An antibody Fv against a ParB-family partition protein

A lone tryptophan sits in a helix of this target, a ParB/RepB/Spo0J family partition protein from Lachnospiraceae, with arginines and a phenylalanine nearby. Every effect on binding described here is a prediction drawn from modeled structures, and none has been measured.

Target, possibly a single domain: MINENLMCPSAHNEPGTGSVLVKLEELHSFKEHPFKVERNQELFELRRSIEQEGILVPLLVRKNPYGDGYEIIAGHRRKEAALWAGLENAPVMIRELNNEQAIIAMVDSVRP

Starting Fv: VH: QVQLQESGPGLVAPSQSLSITCTVSGFSLTSAIINWVRQPPGKGLEWLGMILVNGSTYYNSALKSRLSISKDNSKSQVFLKMNSLHTDDTARYYCARSFLSGLDYWGQGTTVTVSS VL: DIVLTQSPASLSASVGETVTITCRASGNIGDALAWYQQKQGKSPQLLVYYADKLADGVPSRFSGSGSGTQYSLKINSLQPDDFGSYYCQHDFQDPDTFGGGTKLEIK

Structure prediction before any mutation:
Amino acid sequence: MINENLMCPSAHNEPGTGSVLVKLEELHSFKEHPFKVERNQELFELRRSIEQEGILVPLLVRKNPYGDGYEIIAGHRRKEAALWAGLENAPVMIRELNNEQAIIAMVDSVRP
Amino acid sequence: QVQLQESGPGLVAPSQSLSITCTVSGFSLTSAIINWVRQPPGKGLEWLGMILVNGSTYYNSALKSRLSISKDNSKSQVFLKMNSLHTDDTARYYCARSFLSGLDYWGQGTTVTVSS
Amino acid sequence: DIVLTQSPASLSASVGETVTITCRASGNIGDALAWYQQKQGKSPQLLVYYADKLADGVPSRFSGSGSGTQYSLKINSLQPDDFGSYYCQHDFQDPDTFGGGTKLEIK
Repeated sequence: MINENLMCPSAHNEPGTGSVLVKLEELHSFKEHPFKVERNQELFELRRSIEQEGILVPLLVRKNPYGDGYEIIAGHRRKEAALWAGLENAPVMIRELNNEQAIIAMVDSVRP
Repeated sequence: QVQLQESGPGLVAPSQSLSITCTVSGFSLTSAIINWVRQPPGKGLEWLGMILVNGSTYYNSALKSRLSISKDNSKSQVFLKMNSLHTDDTARYYCARSFLSGLDYWGQGTTVTVSS
Repeated sequence: DIVLTQSPASLSASVGETVTITCRASGNIGDALAWYQQKQGKSPQLLVYYADKLADGVPSRFSGSGSGTQYSLKINSLQPDDFGSYYCQHDFQDPDTFGGGTKLEIK
């Protein structure tokens, strides 16, 4: 079973002040650079870690400029692993980024 | 009380499409992953695919081009569609709920026969 | 795809005997293995998850073991109700697959 007690104690949406819990169904993949997350060994290991310890590093998101909810800037694999682990919520850090800033942040988050 | 029940057409002609409905009760589809598994007569189990709580789907690689899984959370229903049926698709079709590395609750299954 | 090979394909045993069924994976699957029992005419039932953890209500005479690529299901003191087919399954990576099954017949 998933332990979510390690998640953020605050519901604030201010950048850098803490993480908040958001329903996984409100999290959308980054639209301009869609990612395909595959069910592979690395994702399985992440799923097992999440089942045992919860999501320790919050996802980075912004308010969805194309609709409701939030757009993921960093953490697409954590979102998918959390879904596979059966979680309903995930901790996120909400940042105010325009489209250009979001693209830069997203590209930096996926660099090797 | 957790229950899953499959409902399908019984007999279908080759080249047509199969549609099966899995109706669940005792839990919410917004918090569960549902899998589809089939079993041809006298043969073993074959995983077909699954649908996650948010609607994301994963499929058996050999059947991916012919399969579609969807759901309606408000009706507590999950749907399996398979196109371009062959007689080899004759099987008992099950839906089942994920529990960690396994499938803890299964429906009774519905038999689909693909024949002229 | 990871192929699960079960052996034996079938076996006969007497009530009271101990039997072991094996499942070999074509690649590492860690602890991502489940075992199922399917009695004639019924749906499969989960016996073991994460290789060695018993599902609720499963008698302790069933036990799972193994890791990596080699796994076993052991049934101590066979009962008449234990005959049927047994399957292993992994969910380590896409796609999930089942083993070919082992048919256990009582002699």

Numbering is sequential along each chain. Antibody residues are labeled heavy-chain or light-chain, and all others, such as the tryptophan W84, belong to the target. Each mutant is built from and compared with the template, the best design so far.

1. Light-chain Y50W replaces a tyrosine that hydrogen-bonds to R47 and E51 and lies against R48, while light-chain F92R replaces a ring resting on Q41 and F44. Predicted binding is greatly reduced. The mutant has no reliable bound model. Losing the tyrosine hydroxyl or adding positive charge near the target's arginines could each be responsible.

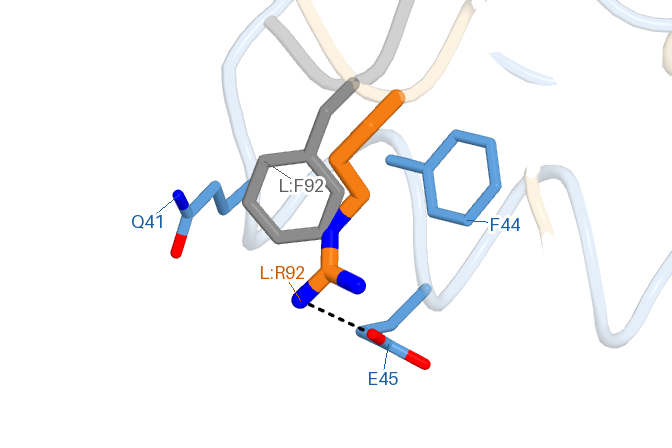
Light-chain F92R beside Q41, F44 and E45, with the old side chain gray, the new one orange and target residues blue. Throughout, dashed lines are the polar contacts of just the one model drawn; the text counts only contacts that most of the models share.

2. Heavy-chain L52K alters a contact with L83, and light-chain D31S and D96Y replace aspartates paired with R48 and R39, respectively. The combination is computed to be highly unfavorable. Its placement on the target is uncertain. Two salt bridges are given up and a charge takes over a nonpolar contact, but the costs cannot be separated.

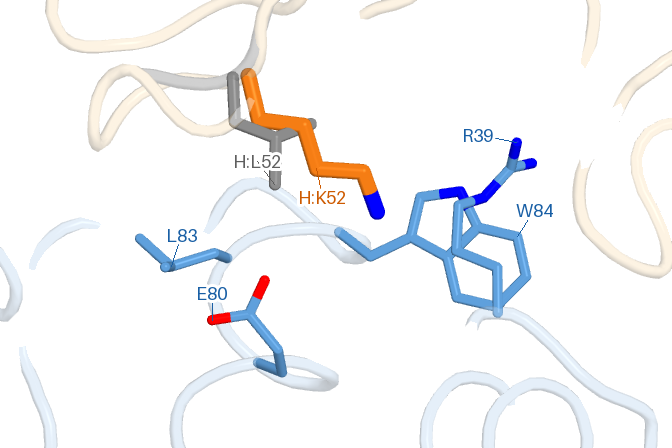
Heavy-chain L52K, overlaid in the template's pose, with R39, E80, L83 and W84.

3. Heavy-chain Y58R changes a tyrosine that leans on R39 and hydrogen-bonds to E80. It comes with light-chain Y50W, at the contact with R47, R48 and E51. Predicted binding is reduced, and no dependable complex emerges. Arginine might be repelled by R39, and tryptophan may not reproduce the hydroxyl's bonds, though neither mutation is tested alone.

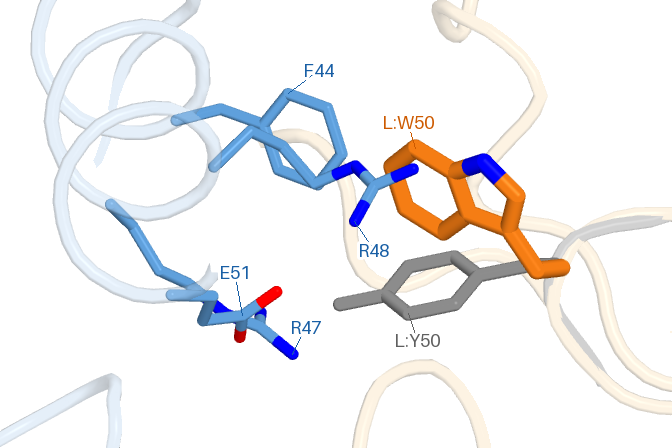
Light-chain Y50W, overlaid in the template's pose, with F44, R47, R48 and E51.

4. Light-chain F92G removes the ring that lies on Q41 and F44. Predicted binding is improved, and this mutant becomes the template. The glycine only grazes the target, but light-chain Y50 now packs against F44 and the backbone of light-chain D91 hydrogen-bonds to R47. Less bulk or more backbone freedom probably lets these neighbors settle closer.

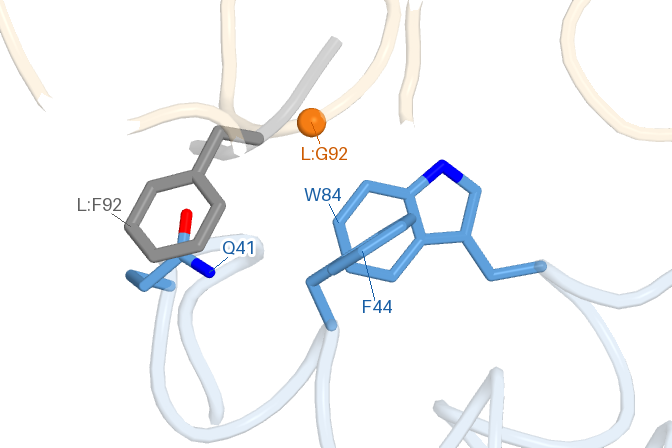
Light-chain F92G with Q41, F44 and W84.

5. Heavy-chain L52F puts an aromatic ring in place of the leucine touching L83. The mutation is computed to be strongly unfavorable. With no trustworthy bound model, the cause is unclear, although the rigid ring may fit poorly among its present neighbors.

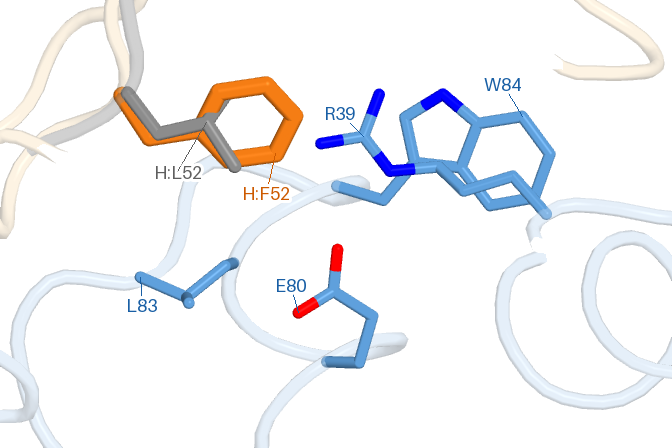
Heavy-chain L52F with R39, E80, L83 and W84.

6. Heavy-chain S31I changes a residue that skims G86 and E88, heavy-chain N54D one that contacts E25 and L83, and light-chain D31V the salt-bridge partner of R48. Predicted binding is reduced. The heavy-chain replacements keep the old contacts, and the valine packs on R48. Heavy-chain V53 reaches G86 and light-chain G30 gains a backbone hydrogen bond to Q41, but light-chain D91 loses its backbone bond to R47. No single mutation can be blamed.

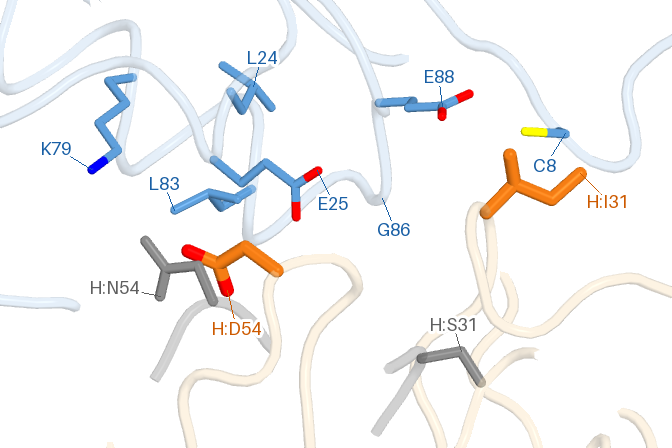
Heavy-chain N54D and S31I with E25, K79, L83, G86 and E88.

7. Light-chain G30K adds a long, basic side chain where glycine scarcely meets Q41. The change is computed to be unfavorable. Yet the lysine packs on Q41, F44 and E45 and pairs with the charge of E45, while the backbone of light-chain N28 bonds to Q41. These contacts do not explain the result, although the loop may depend on glycine's flexibility.

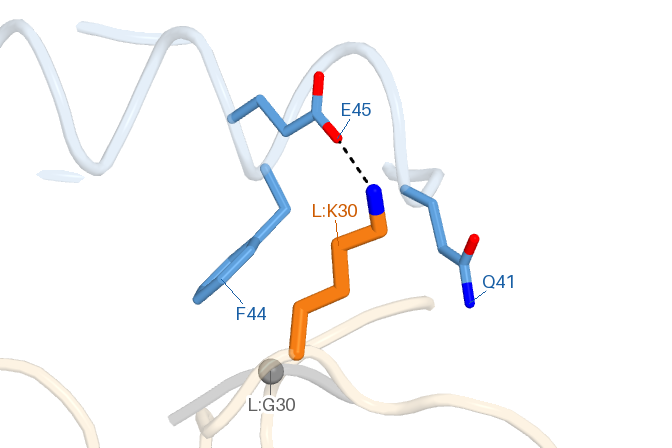
Light-chain G30K with Q41, F44 and E45.

8. Light-chain D31V, now alone, replaces the aspartate paired with R48. Predicted binding is essentially unchanged, and the template stays. Valine rests against R48, and heavy-chain V53 picks up G86. The added packing apparently offsets the lost salt bridge, so this mutation alone does not account for mutant 6.

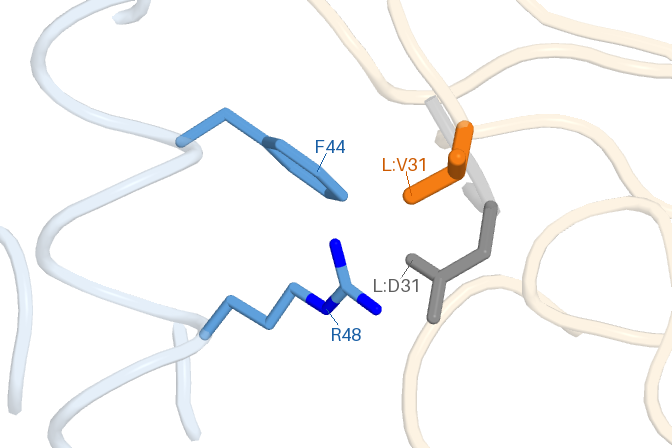
Light-chain D31V with F44 and R48.

9. Heavy-chain L52W enlarges the residue on L83, and light-chain I29L reshapes one that brushes Q41 and F44. Light-chain D91Y replaces an aspartate that holds R47 by both a salt bridge and a backbone hydrogen bond. Predicted binding is sharply reduced. The model finds no convincing arrangement, perhaps because of the two bulky rings or the lost charge opposite R47.

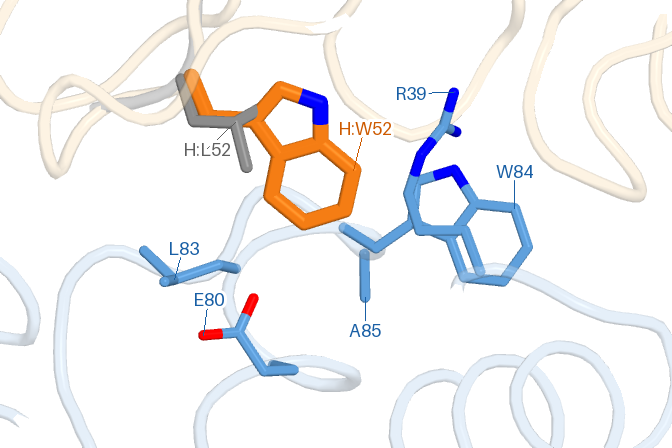
Heavy-chain L52W, overlaid in the template's pose, with R39, E80, L83, W84 and A85.

10. Heavy-chain L29R changes a leucine with no consistent target contact, and heavy-chain N54D revisits the asparagine on E25 and L83. The pair is computed to be favorable, and both mutations enter the template. The arginine just reaches E88, while the aspartate keeps the old contacts and adds a salt bridge to K79. Better charge matching is a plausible reason. However, the same aspartate makes no such bridge in mutant 6, and neither mutation can take sole credit.

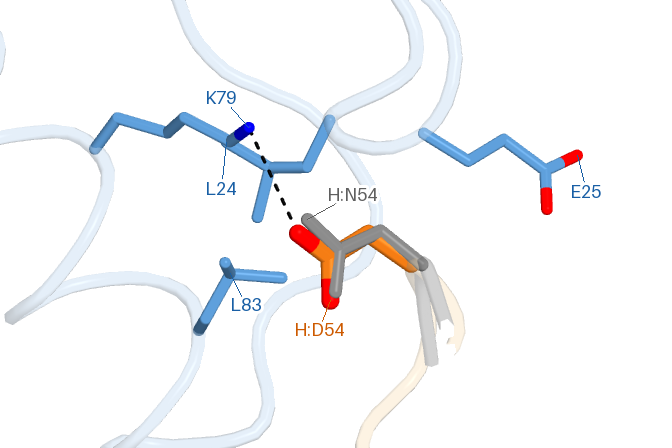
Heavy-chain N54D with L24, E25, K79 and L83.

11. Three heavy-chain mutations come together: T30S at a position with no stable contact, I33L at one lightly touching L83, W84 and G86, and L52F at the leucine on L83. Predicted binding is improved, and all three are carried forward. Heavy-chain S30 bonds to E88 through its backbone, heavy-chain L33 packs on W84, and heavy-chain F52 spans E80, L83 and W84. Heavy-chain R97 pairs with E4, heavy-chain S101 bonds to R47 and heavy-chain D104 meets M1, although two backbone bonds to R47 disappear. The contrast with mutant 5 suggests that the ring depends on its surroundings, with the leucine at heavy-chain 33 possibly making room.

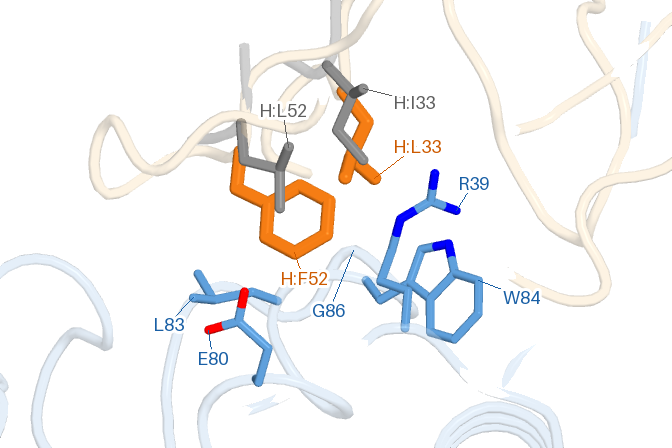
Heavy-chain L52F and I33L with R39, E80, L83, W84 and G86.

12. Heavy-chain L100R replaces a leucine lying on I2 and E51, and heavy-chain G102D a glycine in faint contact with I2. Together they are computed to be unfavorable. The arginine retains E51 and bonds to R47 through its backbone, but leaves I2, and the aspartate finds no lasting partner. Heavy-chain F99 gives up I2 and gains G86, while heavy-chain R97 loses E4 and heavy-chain D54 loses E25. The new charges probably loosen the hold of CDR-H3 on the target's N-terminus.

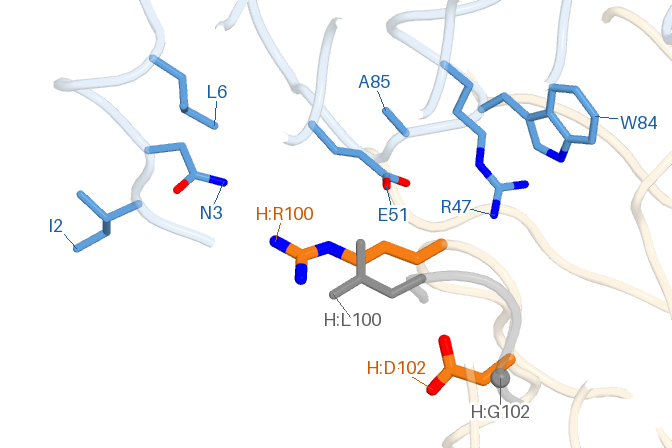
Heavy-chain L100R and G102D with I2, R47, E51 and W84.

13. Heavy-chain F99H exchanges the ring that covers I2, E4 and M7 for a smaller, more polar one. Predicted binding is reduced. Histidine makes no steady contact, and heavy-chain L100, R97 and D54 lose I2, E4 and E25, respectively. This largely nonpolar patch seems to need a hydrophobic ring, which may also steady the adjoining contacts.

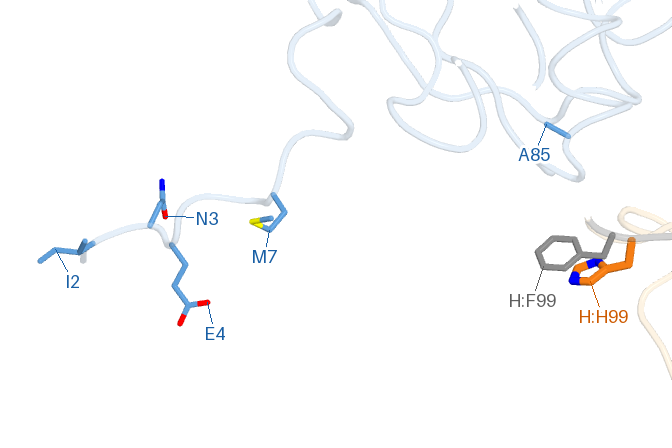
Heavy-chain F99H with I2, N3, E4, M7 and A85.

14. Heavy-chain G102D is made by itself, at the glycine bordering I2. It is computed to be very unfavorable. The aspartate engages nothing consistently, heavy-chain F99 and L100 both lose I2, and heavy-chain D104 loses M1. A charged side chain here probably disturbs the loop's shape or its fit around I2.

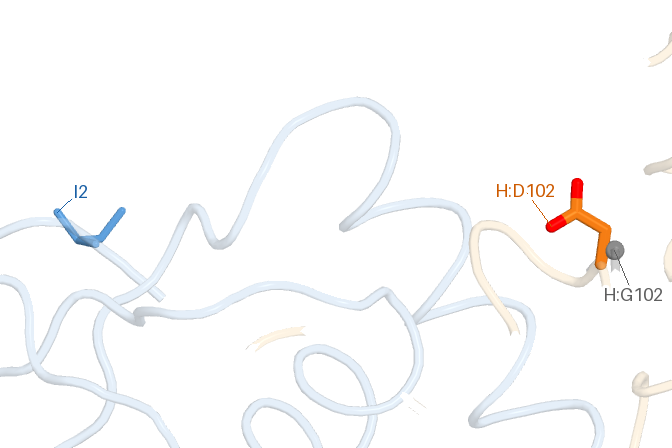
Heavy-chain G102D beside I2.

15. Heavy-chain S56T, at a serine grazing E80 and L83, joins heavy-chain F99H and G102D, at the ring on I2, E4 and M7 and the glycine beside I2. Predicted binding is reduced. Threonine only skims E80, and neither histidine nor aspartate holds a contact. Heavy-chain M50 gains R39, but heavy-chain D54 loses E25, and hydrogen bonds from heavy-chain Y58 to E80 and heavy-chain D104 to the I2 backbone vanish. The two CDR-H3 mutations are the likely cause, though it is unclear why this mutant and mutant 12 suffer less than mutant 14.

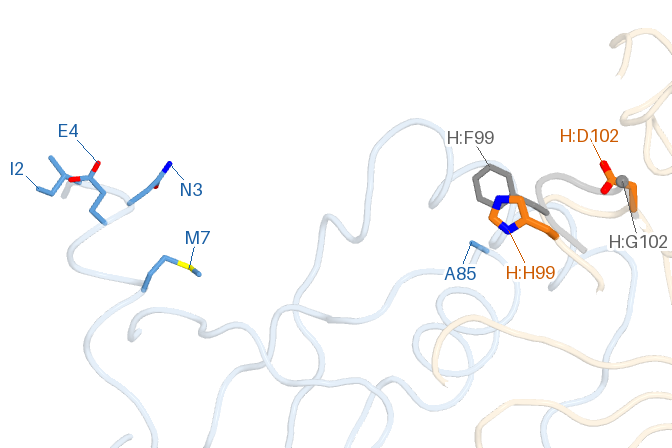
Heavy-chain F99H and G102D with I2, N3, E4, M7 and A85.

16. Light-chain D91P substitutes proline for the aspartate paired with R47. Predicted binding is severely reduced. Proline makes only glancing contact with R39, R47 and W84. Light-chain Y50 loses its bond to R47, light-chain D94 its salt bridge to R39 and heavy-chain F52 its contact with E80, while light-chain D31 gains packing on R48. The missing charge and constrained backbone may together unsettle both arginine sites.

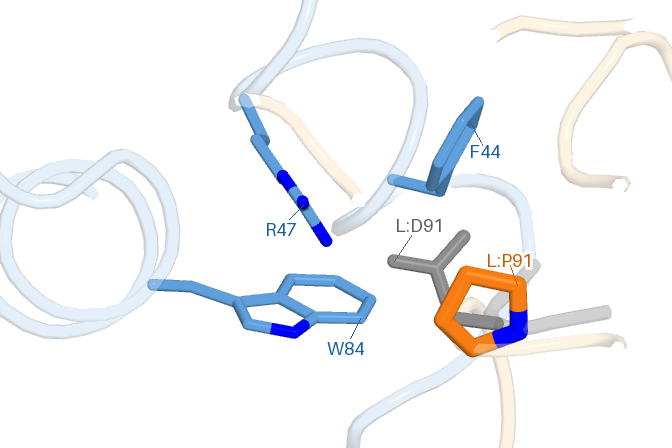
Light-chain D91P with F44, R47 and W84.

17. Light-chain D96E lengthens an acid paired with R39 by one methylene. Predicted binding is about the same, and the template is retained. Glutamate keeps the salt bridge, although heavy-chain F52 loses E80 and heavy-chain S101 its bond to R47. The position appears to tolerate either length of acid.

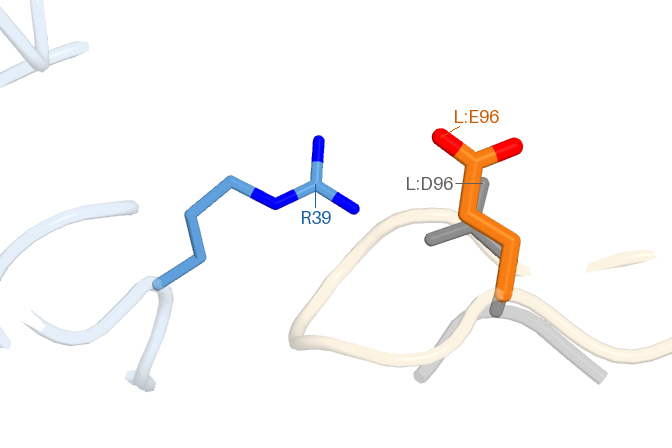
Light-chain D96E beside R39.

The best design is mutant 11, which carries light-chain F92G and heavy-chain L29R, T30S, I33L, L52F and N54D. Its predicted binding is greatly improved over the start, and its interface is modeled with confidence.

Final Fv: VH: QVQLQESGPGLVAPSQSLSITCTVSGFSRSSALINWVRQPPGKGLEWLGMIFVDGSTYYNSALKSRLSISKDNSKSQVFLKMNSLHTDDTARYYCARSFLSGLDYWGQGTTVTVSS VL: DIVLTQSPASLSASVGETVTITCRASGNIGDALAWYQQKQGKSPQLLVYYADKLADGVPSRFSGSGSGTQYSLKINSLQPDDFGSYYCQHDGQDPDTFGGGTKLEIK

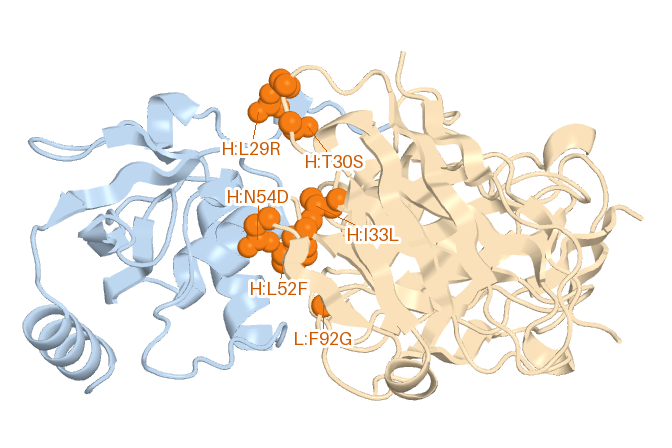
The final complex, with the target pale blue, the Fv pale orange and side chains that differ from the start as orange spheres.

The predictions favor acids facing the target's arginines: light-chain D91 at R47, and light-chain D94 with either acid at light-chain 96 for R39. R48 accepts aspartate or valine at light-chain 31. The best model also keeps light-chain Y50, bonded to R47 and E51, and heavy-chain Y58, bonded to E80. It matches K79 with heavy-chain D54, and E4 with heavy-chain R29 and R97.

Two nonpolar patches call for hydrophobic partners. L83 and W84 take heavy-chain F52, favored only in a design that also has heavy-chain L33 and S30. The N-terminal I2 and M7 take heavy-chain F99, with heavy-chain L100 also covering I2.

The predictions also favor glycine at light-chain 30 and 92 and heavy-chain 102, even though it hardly touches the target. They argue against polar or charged replacements in CDR-H3 around I2, proline at light-chain 91, and assuming that an extra salt bridge or a larger side chain makes a better interface.